The starting design is a 119-residue nanobody that finds no reliable position on its target, the BFN domain of rice bifunctional nuclease 1. All structures and binding effects here come from prediction, not measurement.

Target sequence: CVQNNPRVLRLRDSAPHHAIVLKMEDGSDLLLPIIVMETPSIMLLAALRNIRIPRPTIYNVVKEMTERMGYAVRLVRITEMVHDAYYSRLYLAKIGNEEETISLDLKPSDAINIAFRCKVPIQVNRRIAYNNGLKV

Starting nanobody: EVQLVESGGGLVQPGGSLTLSCAASGSFDGFYYMAWYRQAPGKKRELVAGIQPNGETNYMDSVKGRFTISRDNAKNSVYLQMNSLRAEDTAVYYCAAYTIVDDKSYSYWGQGTLVTVSS

Modelled complex:
């Protein structure tokens, strides 16, 4: 798996579609664009630019809810691509007992938003990065 | 195969300092979380401090401001700087590292290093 930092690209004249671009941090210079809906991309962009939002987002609620239930978000992984759609998993571990883990499926756009706010790694399966990544 | 090796434990007076070190031997793809636990005689093991690859940390309340965890991702190593030590900090300290392979969690543990705080 390869760790990365997200970027947001707006696709001109392709509303409501935007792209979240993951840059691979393994020295490959690969960029993985993930086509997403407008709302998750705008929410990620706001977080990346540290723009204050007066009410908590659903992603902030997820962070707080899991922590109050005794679990911490630990990482997100882009795990596969099926019919041009990427799948991802969110991994959580019990606070104080990291062997107790749970995971769940969710869209990459939501997983990336959660991971960024939780300040945890965003990983891409090596095969996905290699087969679908673009050199610039 | 991953093995964790701790060092730096010993006997110290109250108010003193120690630095614990833990290094993974062998090559292994990155850990998503590394931590120090401790266990005093007759007590349950407790999480002391943890650290993520990006440097984000968490601490148990009783050690905040006194202990500092850090990591070197290139060496898969974690460190615990312990200052202002108290008798209640006496315990065997364990290094732990965690990874996920094929949707399964794996943990790796060191052998433990004894820290004794006594006048």
């Amino acid at each position: 798996c390869v760790q990365n930092n997200p970027r947001v690209l707006r696709l001109r004249d392709s509303a409501p579609h935007h792209a979240i671009v993951l840059k691979m941090e393994d020295g490959s210079d690969l960029l993985l664009p993930i086509i997403v809906m407008e709302t998750p991309s705008i929410m990620l962009l706001a977080a990346l630019r540290n723009i204050r939002i007066p009410r908590p987002t659903i992603y902030n609620v997820v962070k707080e809810m899991t922590e109050r239930m005794g679990y911490a978000v630990r990482l997100v992984r882009i795990t596969e691509m099926v019919h041009d759609a990427y799948y991802s998993r969110l991994y959580l571990a019990k606070i104080g007992n990291e062997e107790e883990t749970i995971s769940l499926d969710l869209k990459p756009s939501d997983a990336i938003n959660i991971a960024f706010r939780c300040k945890v790694p965003i990983q891409v399966n090596r095969r996905i990065a290699y087969n679908n990544g673009l050199k610039v | 195969e991953v093995q964790l090796v701790e060092s730096g434990g010993g006997l110290v007076q109250p108010g003193g300092s120690l630095t614990l070190s833990c290094a993974a031997s062998g090559s292994f793809d990155g850990f998503y979380y590394m931590a120090w636990y401790r266990q005093a005689p007759g007590k349950k093991r407790e999480l002391v401090a943890g650290i993520q690859p990006n440097g984000e940390t968490n601490y148990m309340d009783s050690v905040k401001g006194r202990f500092t965890i850090s990591r070197d991702n290139a060496k898969n190593s974690v460190y615990l700087q312990m200052n202002s030590l108290r008798a209640e900090d006496t315990a065997v300290y364990y290094c732990a590292a965690y990874t996920i392979v094929d949707d399964k969690s794996y943990s790796y543990w060191g052998q433990g290093t004894l820290v004794t705080v006594s006048s």

Residues are numbered sequentially along each chain, not by an antibody scheme. Each mutant is made by editing the parent sequence, the best nanobody so far.

## Position 100 in CDR3

Ile100 has no dependable contacts, since the starting pose is uncertain. What does Ile100 to Phe do?

Computed binding goes up slightly, and the edit is kept. Phe100 rests against target Leu75, Tyr91 and Thr101. A broad aromatic ring probably covers this patch of strands better than a smaller, branched side chain.

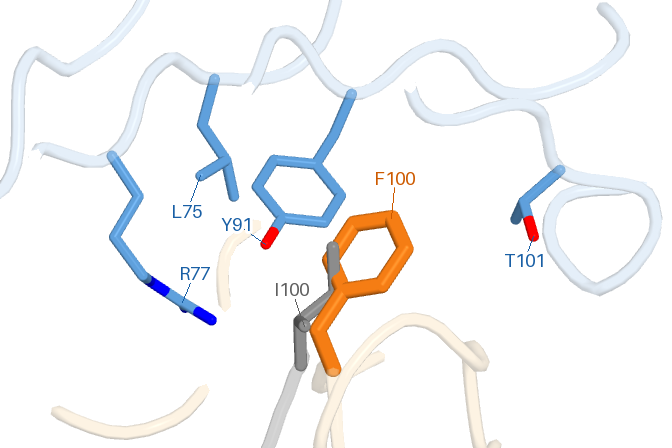
Ile100 to Phe, with the old side chain gray, the new one orange, and target Leu75, Arg77, Tyr91 and Thr101 blue. These views use one predicted model apiece and draw its polar contacts as dashes; the discussion ignores those that don't recur across predictions.

## The CDR2 proline

Pro53 lies against target Pro121. How does Pro53 to His fare?

Computed binding goes down, so proline stays. The mutant has no dependable pose. The larger, polar histidine may fit poorly here, or the loop may need proline's rigidity.

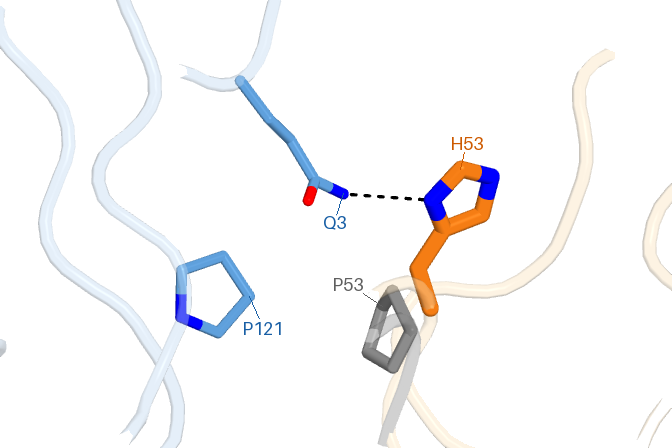
Pro53 to His, with target Gln3 and Pro121.

## Small polar residues

Asn54 hydrogen-bonds to the backbone of target Lys119, Asp102 grazes target Arg77 and Tyr91, and Ser107 touches and hydrogen-bonds to target Glu99. What follows from Asn54 to Ser, Asp102 to Asn and Ser107 to Gly together?

Computed binding goes up sharply, and all three enter the parent sequence. Ser54 keeps the bond to target Lys119 and also nestles against it. The backbones of Asn102 and Gly107 bond to target Arg77 and Glu99, respectively. Binder Tyr32 gains packing with target Glu98, while binder Asp103 loses a salt bridge to target Arg89. Smaller side chains may let the loops settle closer, but no single edit can take the credit.

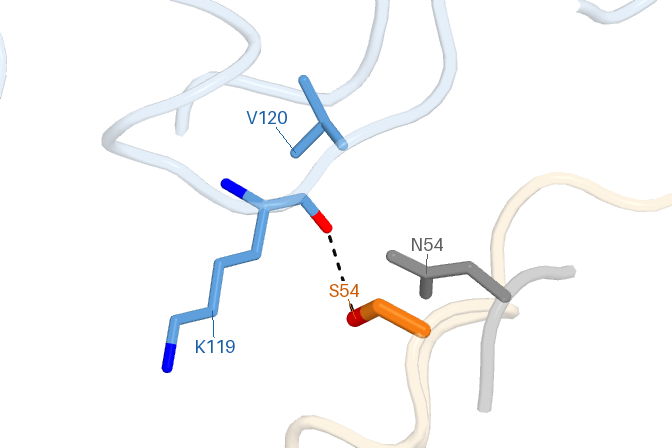
Asn54 to Ser, with target Lys119 and Val120.

## An amide at position 32

Tyr32 in CDR1 leans on target Arg74 and Glu98, hydrogen-bonding to the latter. What happens with Tyr32 to Gln?

Little changes in computed binding, and tyrosine is retained. Gln32 only brushes target Asn4, Leu75, Pro121 and Gln123. New contacts elsewhere may compensate: binder Tyr37, Phe100 and Asp103 reach target Gly96, Arg74 and Thr101, respectively.

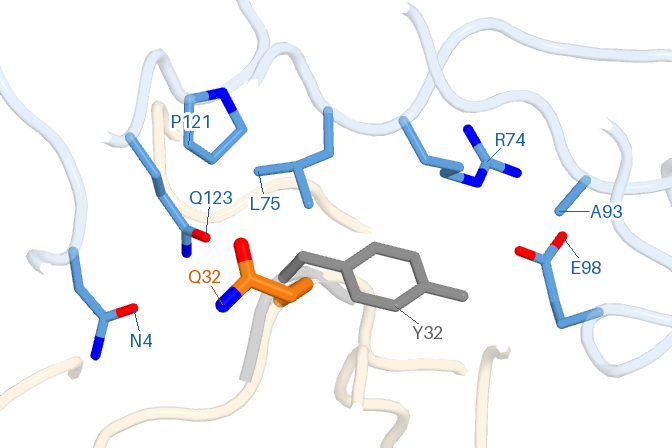
Tyr32 to Gln, with target residues including Arg74, Leu75, Glu98 and Pro121.

## Positions 33 and 105

Tyr33 sits against target Arg74 and Glu98, while Ser105 skims target Glu98, Glu99 and Thr101. Where do Tyr33 to Gln and Ser105 to Lys lead?

Computed binding goes far down, and neither edit is kept. The nanobody can no longer be placed reliably. Losing the ring could be responsible, as could adding a long, charged side chain.

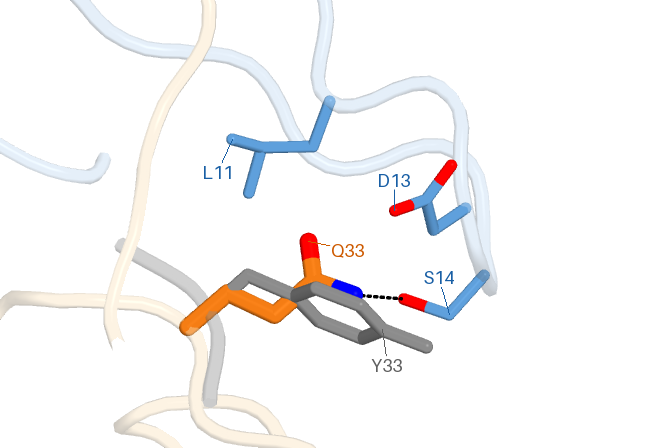
Tyr33 to Gln, with the old binder laid onto the new pose and target Leu11, Asp13 and Ser14 shown.

## Position 29 in CDR1

Asp29 makes only glancing contact with target Gln3. What is the effect of Asp29 to Leu?

The edit sends computed binding down and is dropped. Leu29 finds no steady partner. Binder Tyr32 loses its hold on target Arg74 and Glu98, while binder Tyr37 and Phe100 gain contacts. Since replacing Tyr32 makes little difference, these shifts do not readily explain the decline.

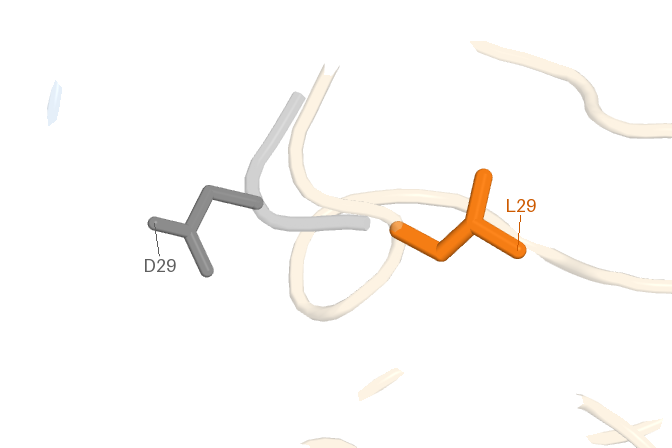
Asp29 to Leu, with the old binder laid onto the new pose and no target residue near enough to draw.

## Larger rings in CDR3

Phe100 covers target Leu75, Tyr91 and Thr101, the Asn102 backbone bonds to target Arg77, and Ser105 skims target Glu98, Glu99 and Thr101. What comes of Phe100 to Trp, Asn102 to Trp and Ser105 to Tyr?

Together they take computed binding steeply down, so the parent sequence stands. Trp100 touches target Leu75 and Tyr91 but loses Thr101, and Trp102 keeps the backbone bond. Tyr105 spreads over target Arg74, Ala93, Glu98 and Thr101, while binder Asp29 and Tyr32 engage target Asn4. The added bulk may disturb how the loops sit, despite the new contacts.

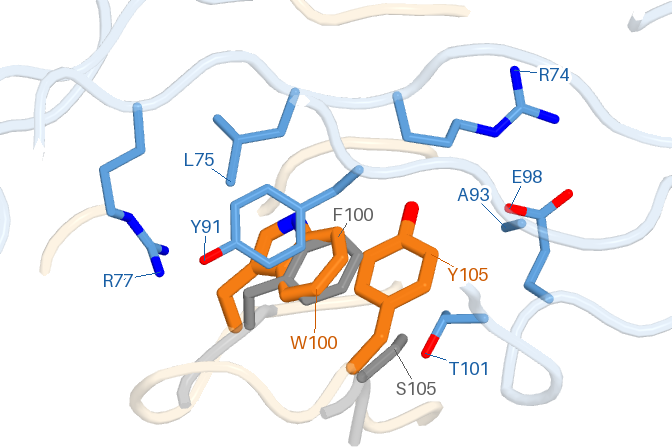
Phe100 to Trp and Ser105 to Tyr, with target residues including Arg74, Leu75, Tyr91, Glu98 and Thr101.

## A charge and a hydroxyl

Glu56 forms a salt bridge with target Lys119, and binder Tyr98 rests on target Glu98 and Glu99. How do Glu56 to Lys and Tyr98 to Phe turn out?

Computed binding edges up, and both are carried forward. Lys56 forms a salt bridge with target Glu67, though it lies near the like charge of target Lys63. Phe98 still touches target Glu98. Binder Tyr37 gains a hydrogen bond to the backbone of target Gly96, and the backbone of binder Asp103 gains one to target Thr101. Repulsion may limit the benefit, which could come from either edit.

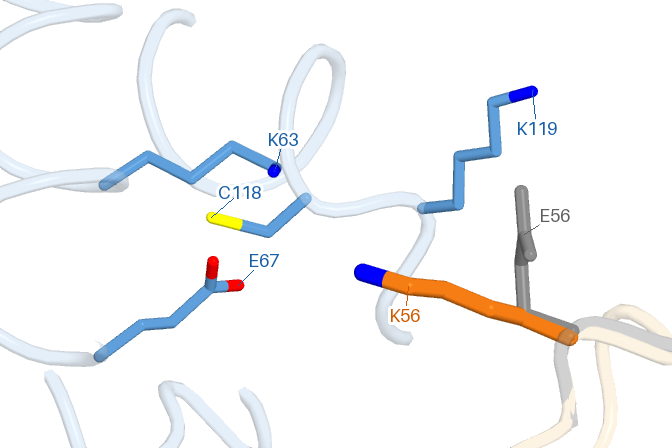
Glu56 to Lys, with target Lys63, Glu67, Cys118 and Lys119.

## Charges across the loops

Tyr32 contacts target Arg74, Leu75 and Glu98. Gln52 hydrogen-bonds to target Arg74 and the Lys119 backbone, and Asp103 to target Tyr91 and Thr101. What about Tyr32 to Lys, Gln52 to Glu and Asp103 to Asn?

Computed binding goes down a long way, and all are discarded. Lys32 meets target Pro121, Glu52 forms a salt bridge with target Arg74, and Asn103 bonds to target Arg77 and Tyr91. However, binder positions 52 and 54 both let go of target Lys119, and binder Phe100 loses its backbone bond to target Arg77. Those losses plausibly outweigh the salt bridge.

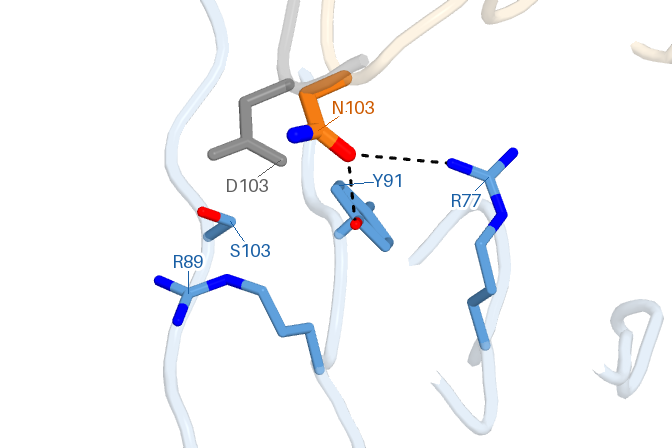
Asp103 to Asn, with target Arg77, Arg89, Tyr91 and Ser103.

## Positions 100 and 105

Phe100 lies on target Leu75, Tyr91 and Thr101, and Ser105 now hydrogen-bonds to the backbone of target Glu98. What do Phe100 to Ile and Ser105 to Pro produce?

This pair drives computed binding far down and is not kept. Ile100 retains packing only with target Tyr91, plus its backbone bond to target Arg77. Pro105 touches target Glu99 and Thr101 but lacks serine's hydrogen bond, and binder Asn102 loses its bond to target Arg77. Reduced packing and a constrained loop may both contribute.

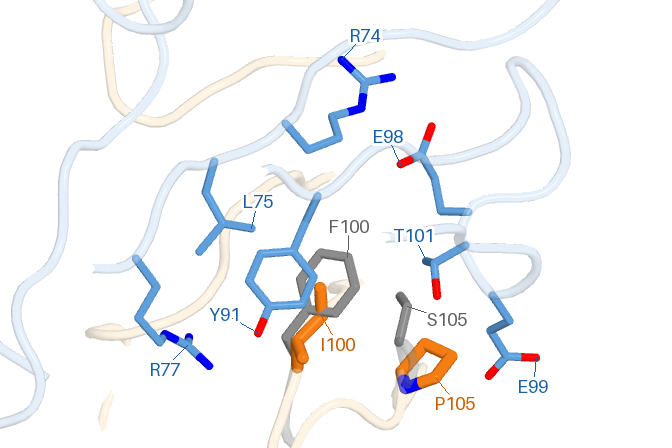
Phe100 to Ile and Ser105 to Pro, with target residues including Leu75, Arg77, Tyr91, Glu98 and Thr101.

## Positions 33, 52 and 105

Tyr33 leans on target Arg74 and Glu98, Gln52 bonds to target Arg74 and Lys119, and Ser105 bonds to target Glu98. How does a mutant with Tyr33 to Glu, Gln52 to Pro and Ser105 to Lys behave?

Its computed binding goes down heavily, leaving the parent sequence unchanged. No trustworthy pose emerges. Glu33 might repel target Glu98, and Pro52 cannot make glutamine's side-chain bonds, but the causes cannot be separated.

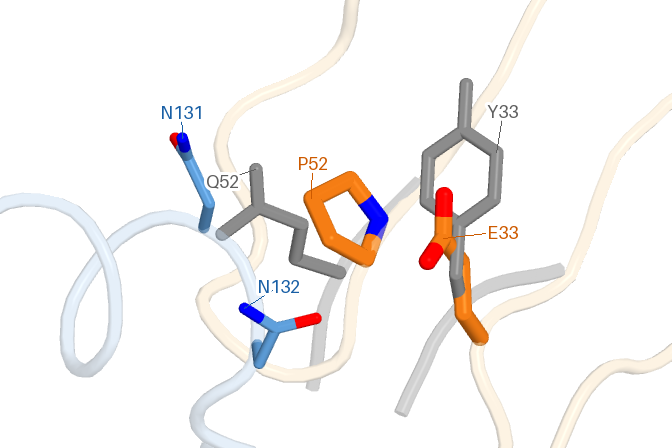
Gln52 to Pro and Tyr33 to Glu, with the old binder laid onto the new pose and target Asn131 and Asn132 shown.

## Position 103 in CDR3

Asp103 touches and hydrogen-bonds to target Tyr91, while its backbone bonds to target Thr101. What does Asp103 to Gln change?

Computed binding goes down, and aspartate stays. Gln103 lies against target Arg89 and Tyr91 and bonds to target Ser103, giving up both earlier hydrogen bonds. The shorter, charged aspartate probably suits the hydroxyl of target Tyr91 better.

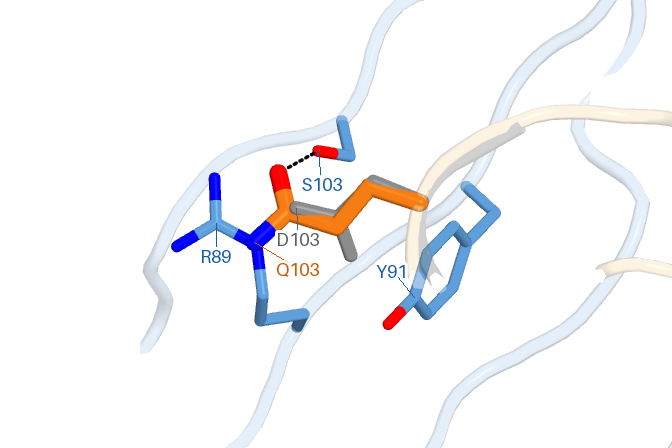
Asp103 to Gln, with target Arg89, Tyr91 and Ser103.

## Leucine at position 32

Tyr32 touches target Arg74, Leu75 and Glu98, with a hydrogen bond to the glutamate. How does Tyr32 to Leu compare?

Computed binding holds about level, and the edit is not adopted. Leu32 settles against target Leu75 and Pro121. Binder Phe100 gains contact with target Arg74, although it and binder Asp103 lose backbone bonds. Nonpolar packing may offset those losses.

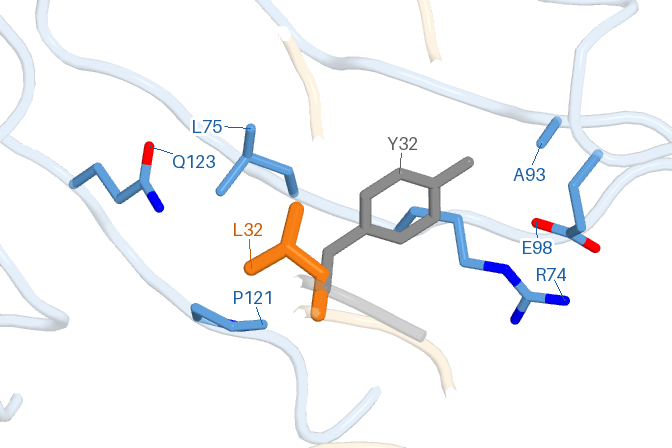
Tyr32 to Leu, with target residues including Arg74, Leu75, Glu98 and Pro121.

## Isoleucine at position 100

Phe100 spans target Leu75, Tyr91 and Thr101, and its backbone bonds to target Arg77. What does Phe100 to Ile do alone?

It brings computed binding down, so phenylalanine remains. Ile100 keeps the backbone bond and touches target Leu75, Arg77 and Tyr91 but misses Thr101, suggesting that the ring's reach matters. The decline is smaller than when Ser105 to Pro accompanies it, implying that proline adds its own cost.

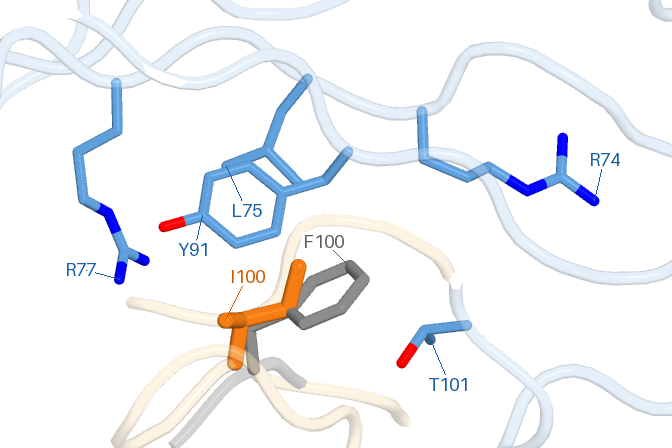
Phe100 to Ile, with target Arg74, Leu75, Arg77, Tyr91 and Thr101.

## What the predictions favor

The best design carries Asn54 to Ser, Glu56 to Lys, Tyr98 to Phe, Ile100 to Phe, Asp102 to Asn and Ser107 to Gly. Its computed binding is far above that of the start, and its interface is predicted with confidence.

Final nanobody: EVQLVESGGGLVQPGGSLTLSCAASGSFDGFYYMAWYRQAPGKKRELVAGIQPSGKTNYMDSVKGRFTISRDNAKNSVYLQMNSLRAEDTAVYYCAAFTFVNDKSYGYWGQGTLVTVSS

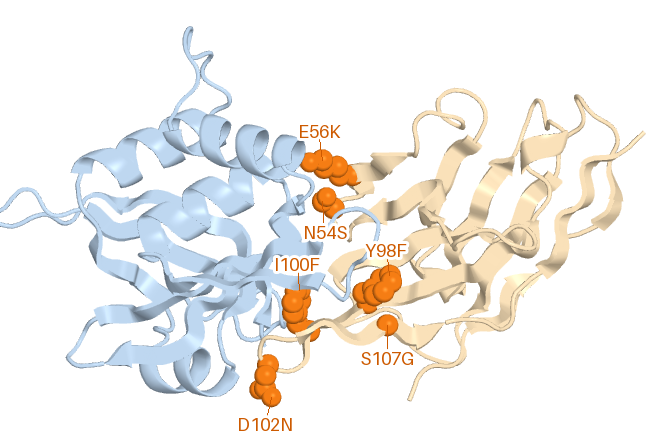
The whole final complex, with the target pale blue, the binder pale orange and side chains that differ from the start as orange spheres.

Single edits show that the predictions favor phenylalanine at binder position 100, over target Leu75, Tyr91 and Thr101. They also favor Pro53 against target Pro121, Asp103 beside target Tyr91 and, for unclear reasons, aspartate over leucine at 29.

Grouped edits give less direct support to small residues at binder positions 54 and 107, Asn102 and Phe98. The same holds for Lys56 near target Glu67, Gln52 bonding to target Arg74 and Lys119, and Tyr33 against target Arg74 and Glu98. Binder position 32 accepts tyrosine, glutamine or leucine.

The predictions argue against crowding CDR3 with large rings, putting proline at binder position 105, or giving up the backbone-mediated hydrogen bonds with target Arg77 and Lys119.